Engineer: The target is a maltose acetyltransferase domain-containing protein from Actinomycetes, possibly just one domain of it, and the design is a 90-residue minibinder.

Target: MPDERTMRERMLAGDLYLADDPQIGADSRRALGLAHRINHTDPTDSATLRELFTELLGHYGDGAEIRPPFQCDYGYQTSFGARSFANFGLVVLDVATVTIGKDVQIGPGVQLLTATHPLEPGPRRDKWEAAEPITIATTSGWVAGSSSAPA

Starting binder: GRLPETIRVPAKEGKPLRGPVIIPMNENFPPDITVDEALREVEEALRDVDEINPELNALEKVDLEAVRRALAEALARGERRILIVIENPR

Where does it sit?

Analyst: Along the target strand from I134 to T138, its flanking loops, and a neighboring patch around T99 and K102. The binder's second strand pairs with that strand, and its first helix lies alongside. All structures and binding outcomes here are computed predictions, not measurements.

Engineer: I'm planning to introduce F29S/V49L/N53L. Binder F29 packs on target W142, V49 on T99, T135 and A137, and N53 hydrogen-bonds to T99. What happens to binding?

Analyst: Predicted binding decreases sharply. S29 only grazes the target, L49 loses T99, and L53 rests on T97 instead. Other contacts with W142 and a backbone bond to T135 also go. Losing aromatic packing and a polar anchor could both matter.

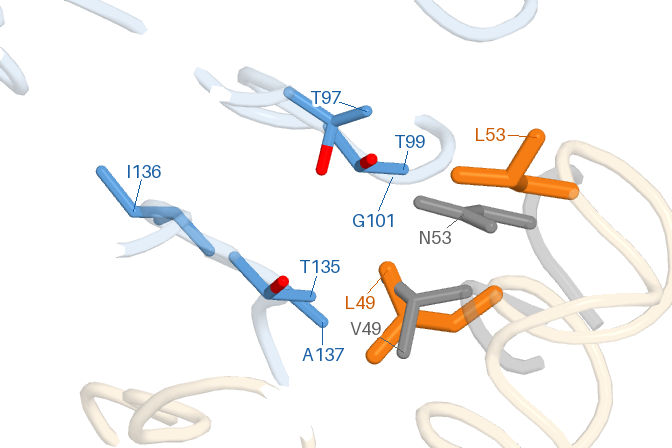
V49L and N53L near target T97, T99, T135 and A137, with old side chains gray, new ones orange and target residues blue. Throughout, dashed lines are the polar contacts of just the one model drawn; the description keeps to bonds found in a majority of the models.

Engineer: I'm thinking about E41V/A45E/K61N. Binder E41 packs on target T139 and W142, hydrogen-bonding to the latter, A45 sits against A137 and T138, and K61 has no steady contact. Worth it?

Analyst: Probably not; binding is predicted to fall steeply, with no reliable pose. Valine cannot make that hydrogen bond, and glutamate may crowd position 45, but their effects can't be separated.

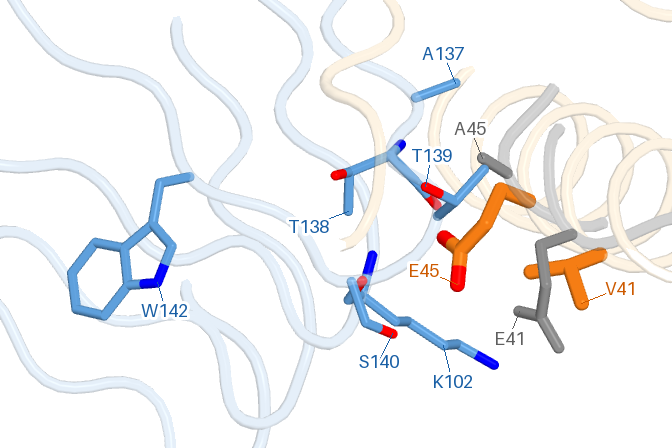
A45E and E41V near target A137, T138, T139 and W142.

Engineer: Briefly: P20R and binding? Binder P20 makes a backbone hydrogen bond with target T135.

Analyst: Improves it, in the prediction. R20 pairs through its backbone with both P133 and T135, although binder P24 loses contact with I136. Proline lacks an amide hydrogen, so replacing it probably extends the strand pairing. This variant becomes the baseline.

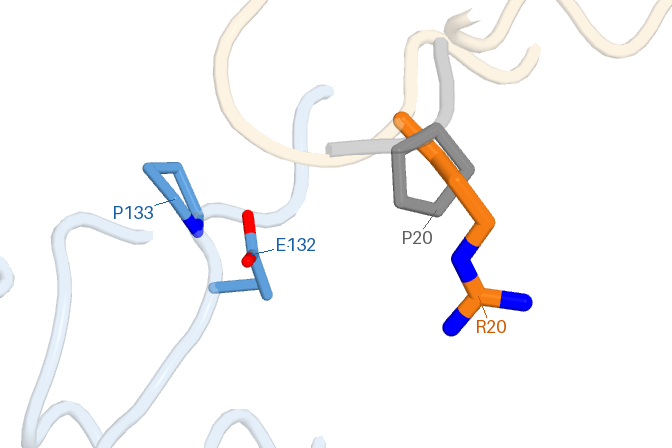
P20R beside target E132 and P133.

Engineer: Binder I22 pairs with the backbone of target T135 and A137, R40 brushes P150, and E51 forms a salt bridge with K102. Is I22P/R40I/E51D likely to make the binder stickier?

Analyst: No, it's predicted to be far less sticky, and no dependable pose emerges. Proline removes a backbone donor in mid-strand, making it my main suspect, though the shorter aspartate may also struggle to reach K102.

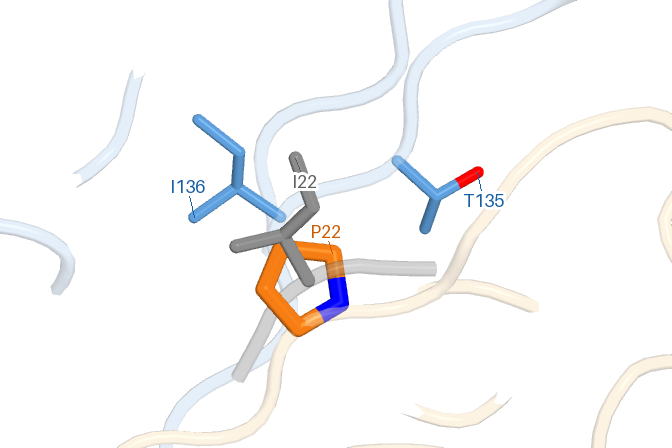
I22P beside target T135 and I136.

Engineer: Is binding worse or better with R20L/I22A/I52E? Binder R20 and I22 pair with the target strand, and I52 packs on target H59, T99 and G101.

Analyst: Much worse, as modelled, with no trustworthy placement. Leucine and alanine can still form backbone bonds, but alanine favors strands less than isoleucine does, and E52 puts charge where a hydrophobic group packed. Either could contribute.

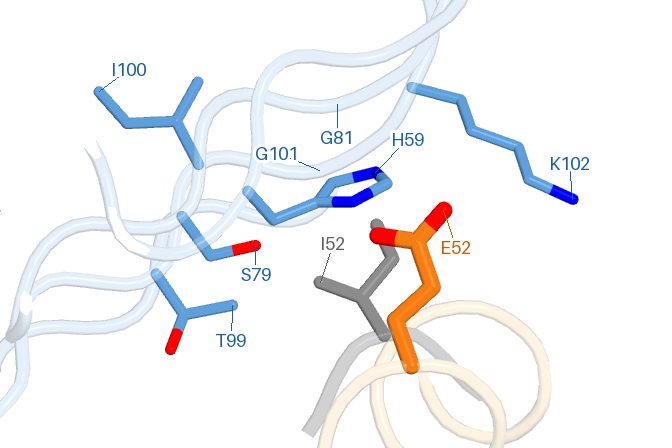
I52E among target H59, T99, G101 and K102.

Engineer: Binder V21 packs on target T135. Would V21A bind any differently from the baseline?

Analyst: Yes, more weakly, by prediction. A21 still touches T135, but branched valine probably covers it better and helps keep the strand extended.

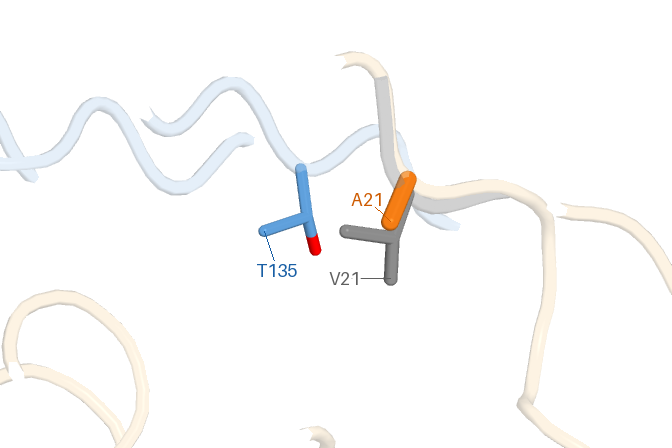
V21A beside target T135.

Engineer: Next is N28P/E44W/A45Y. Binder N28 grazes target W142, E44 has no stable contact, and A45 lies against A137 and T138. What happens to binding?

Analyst: It's expected to drop heavily, and the complex has no convincing pose. Tyrosine may not fit where alanine did, though the added tryptophan and loop proline confound that reading.

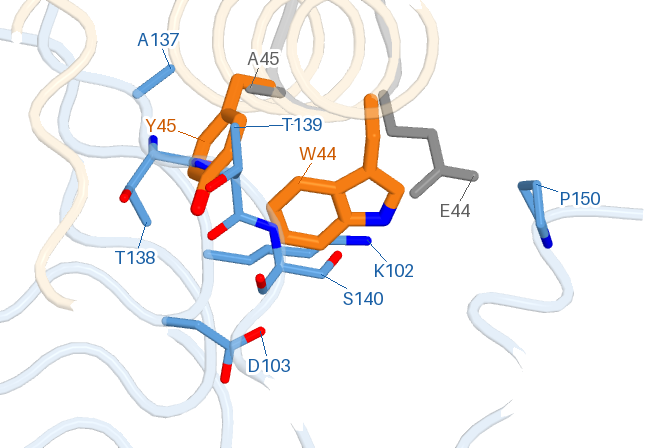
A45Y and E44W near target K102, A137 and T138, with the variant laid onto the earlier design's pose.

Engineer: Is R18L/I22T/A45V worth it? Binder R18 packs on target P133, I22 pairs with T135 and A137, and A45 touches A137 and T138.

Analyst: Probably not; a large loss of binding is predicted, again without a settled pose. Position 22 turns more polar, 45 grows and 18 loses its charge, so no single mutation can be blamed.

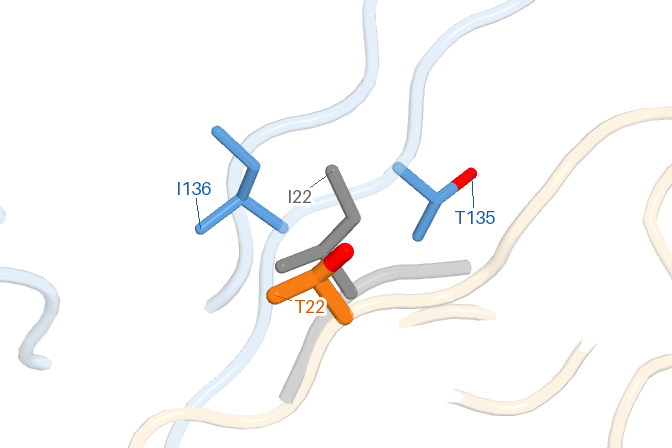
I22T beside target T135 and I136.

Engineer: Briefly: N26P/V49A/I52L and binding? Binder N26 makes a backbone bond to target T139, V49 packs on T99, T135 and A137, and I52 on H59, T99 and G101.

Analyst: Essentially no predicted effect, though the pose shifts. P26 and A49 make only glancing contacts, and L52 keeps just T99. New packing by binder I22 and P24 on target I136, and P4 on A144, may compensate. The baseline stays.

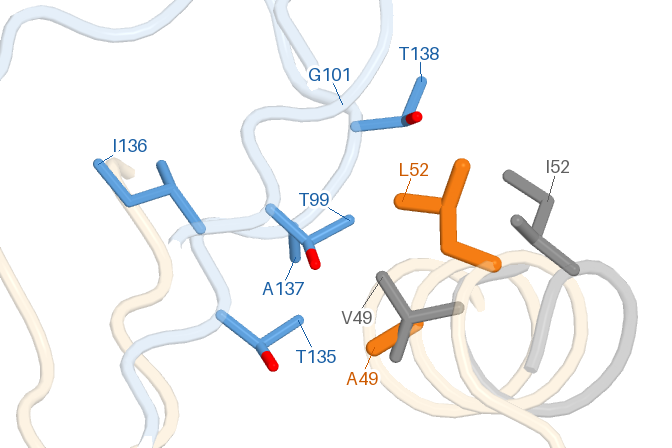
I52L and V49A near target T99, T135 and A137, with the old binder laid onto the new pose.

Engineer: Binder G19 makes a backbone hydrogen bond to target E132. Is G19R likely to make it stickier?

Analyst: No, far less sticky in the model, with no credible pose. Arginine near a glutamate sounds attractive, but this loop probably needs glycine's small size or its unusual backbone angles.

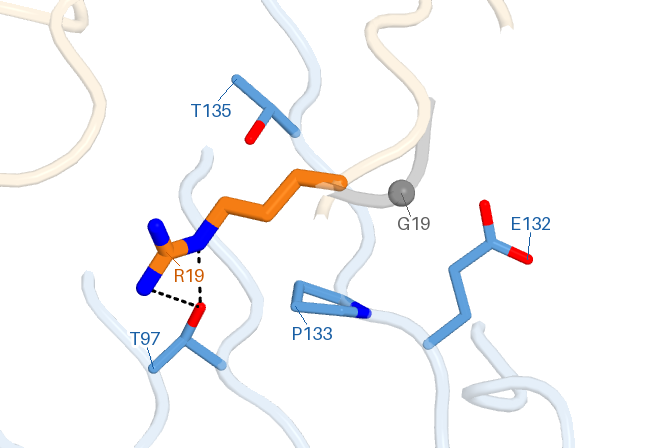
G19R near target E132, P133 and T135.

Engineer: Is binding worse or better with A45V alone? Binder A45 packs on target A137 and T138.

Analyst: Predicted to be much worse. V45 keeps both contacts and adds T139, but binder V49 loses T99 and A137, and I23 loses A137. The extra bulk seems to wedge the helix away, which fits the losses in the variants carrying glutamate or tyrosine here.

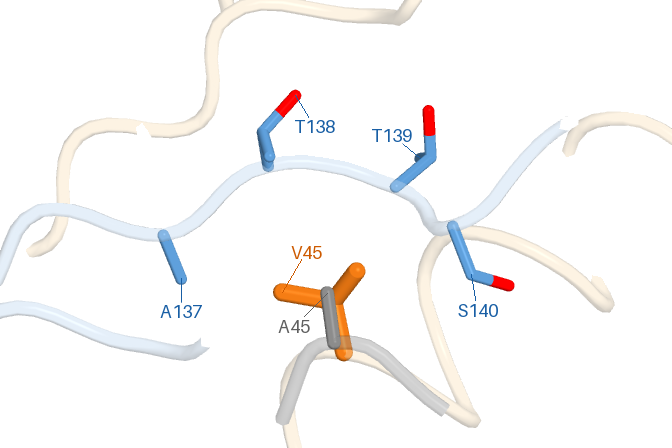
A45V beside target A137, T138 and T139.

Engineer: Would L3G/P24V/N28S bind any differently? Binder L3 has no steady contact, P24 makes a backbone bond to target T138, and N28 brushes W142.

Analyst: Yes, more strongly, according to the prediction. V24 keeps the T138 bond, packs on I136 and pairs with the backbone of A137 and T139. Binder M25 and N26 let go of T139, and N26 bonds to D103. G3 and S28 make no steady contact, so freeing another strand amide is the likely reason, though it isn't isolated. All three mutations enter the baseline.

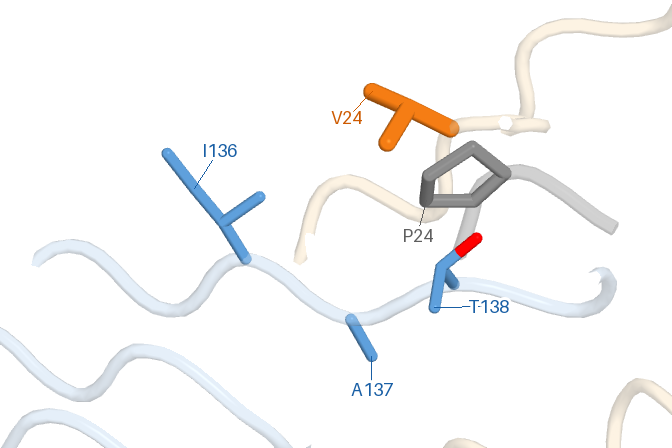
P24V beside target I136, A137 and T138.

Engineer: I'm planning V21Y, where binder V21 packs on target T135. What happens to binding?

Analyst: Computed binding decreases. Y21 only skims P133 and T135, and binder R20 loses its backbone bonds to both. Since alanine also falls short, this position seems to suit a medium, branched side chain.

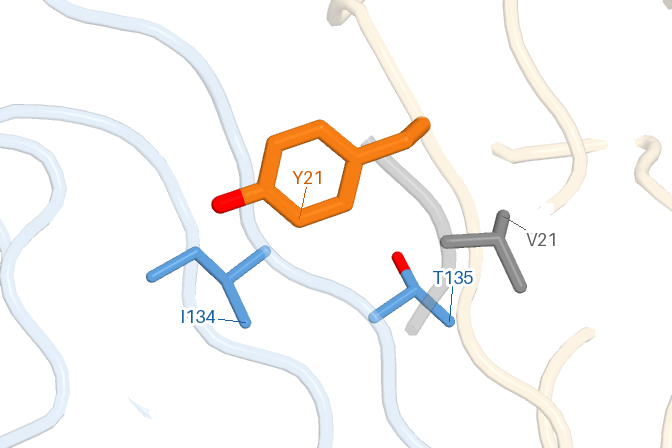
V21Y beside target I134 and T135.

Engineer: What about R18F/R20W/E27V? Binder R18 grazes target P133, R20 pairs with P133 and T135, and E27 grazes W142. Worth it?

Analyst: Probably not; predicted binding falls a long way. Yet W20 keeps the pairing and adds packing and a hydrogen bond with E132, F18 still brushes P133, and V27 packs on P150. The contacts don't explain the loss.

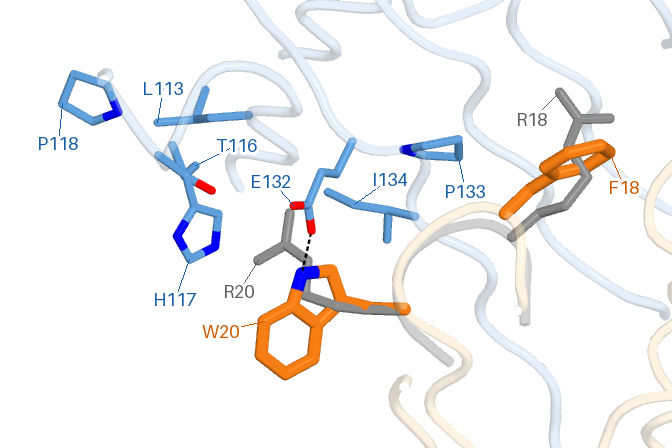
R20W and R18F near target E132, P133 and I134.

Engineer: Briefly: A11P/F29L/I52V and binding? Binder A11 makes no steady contact, F29 now packs on target T139, and I52 on T99 and G101.

Analyst: Improves it, as modelled. V52 nestles against H59, S79, G81, T99 and G101, while P11 and L29 have no steady contact. Binder M25 regains T139, though contacts from I23, N26 and L56 drop away. Smaller valine may seat the helix more closely, but the other mutations could contribute. This is the new baseline.

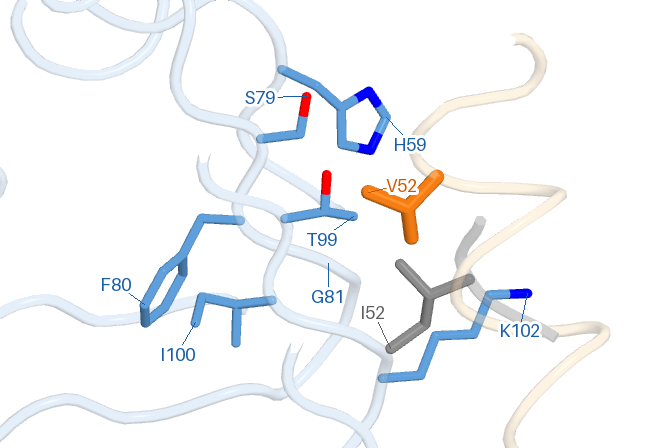
I52V among target H59, S79, G81 and T99.

Engineer: Is R20S/S28G/E41R likely to make it stickier? Binder R20 pairs with target P133 and T135, S28 brushes W142, and E41 packs on T139.

Analyst: No, predicted binding is about unchanged. S20 keeps both backbone bonds, R41 still packs on T139, and G28 has no steady contact. That suggests position 20 works mainly through its backbone, and that 41 tolerates either charge. The baseline stays.

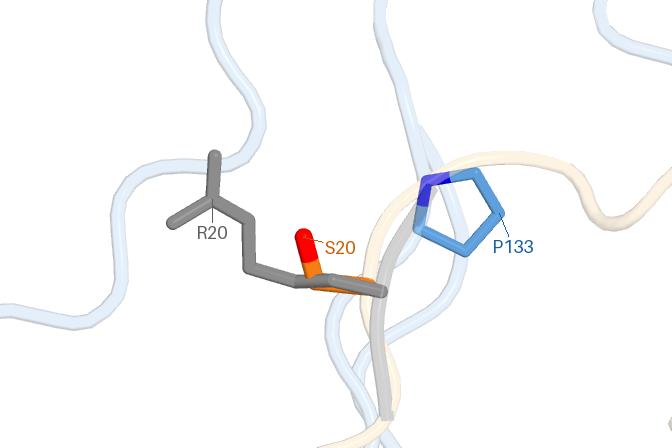
R20S beside target P133.

Engineer: Which design comes out best overall?

Analyst: The one carrying L3G/A11P/P20R/P24V/N28S/F29L/I52V. Its predicted binding is far better than the starting design's, and its interface is modelled with confidence.

Final binder: GRGPETIRVPPKEGKPLRGRVIIVMNESLPPDITVDEALREVEEALRDVDEVNPELNALEKVDLEAVRRALAEALARGERRILIVIENPR

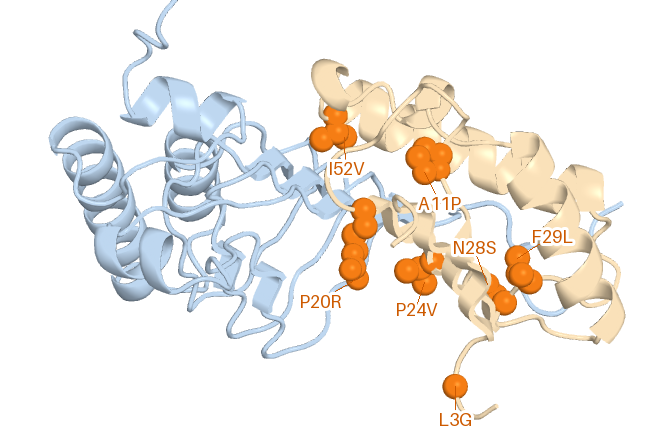
The whole final complex, target pale blue and binder pale orange, with side chains that differ from the start as orange spheres.

Engineer: So what does this target want from a binder?

Analyst: The predictions favor continuous backbone pairing between binder positions 20, 22 and 24 and the target stretch from P133 to T139, with no proline at those positions. They favor glycine at binder 19 and valine at 21, and every variant replacing I22 fares badly, though always alongside other mutations.

On the helix, they favor tiny alanine at 45 against target A137 and T138, and compact hydrophobic side chains at 49 and 52, with V52 in the patch around H59 and T99. The best design also keeps binder R18 on target P133, N53 bonded to T99, and D48 and E51 against K102, although none is tested alone. Avoid bulk at binder 19 and 45, a tiny or aromatic side chain at 21, and probably a charge at 52.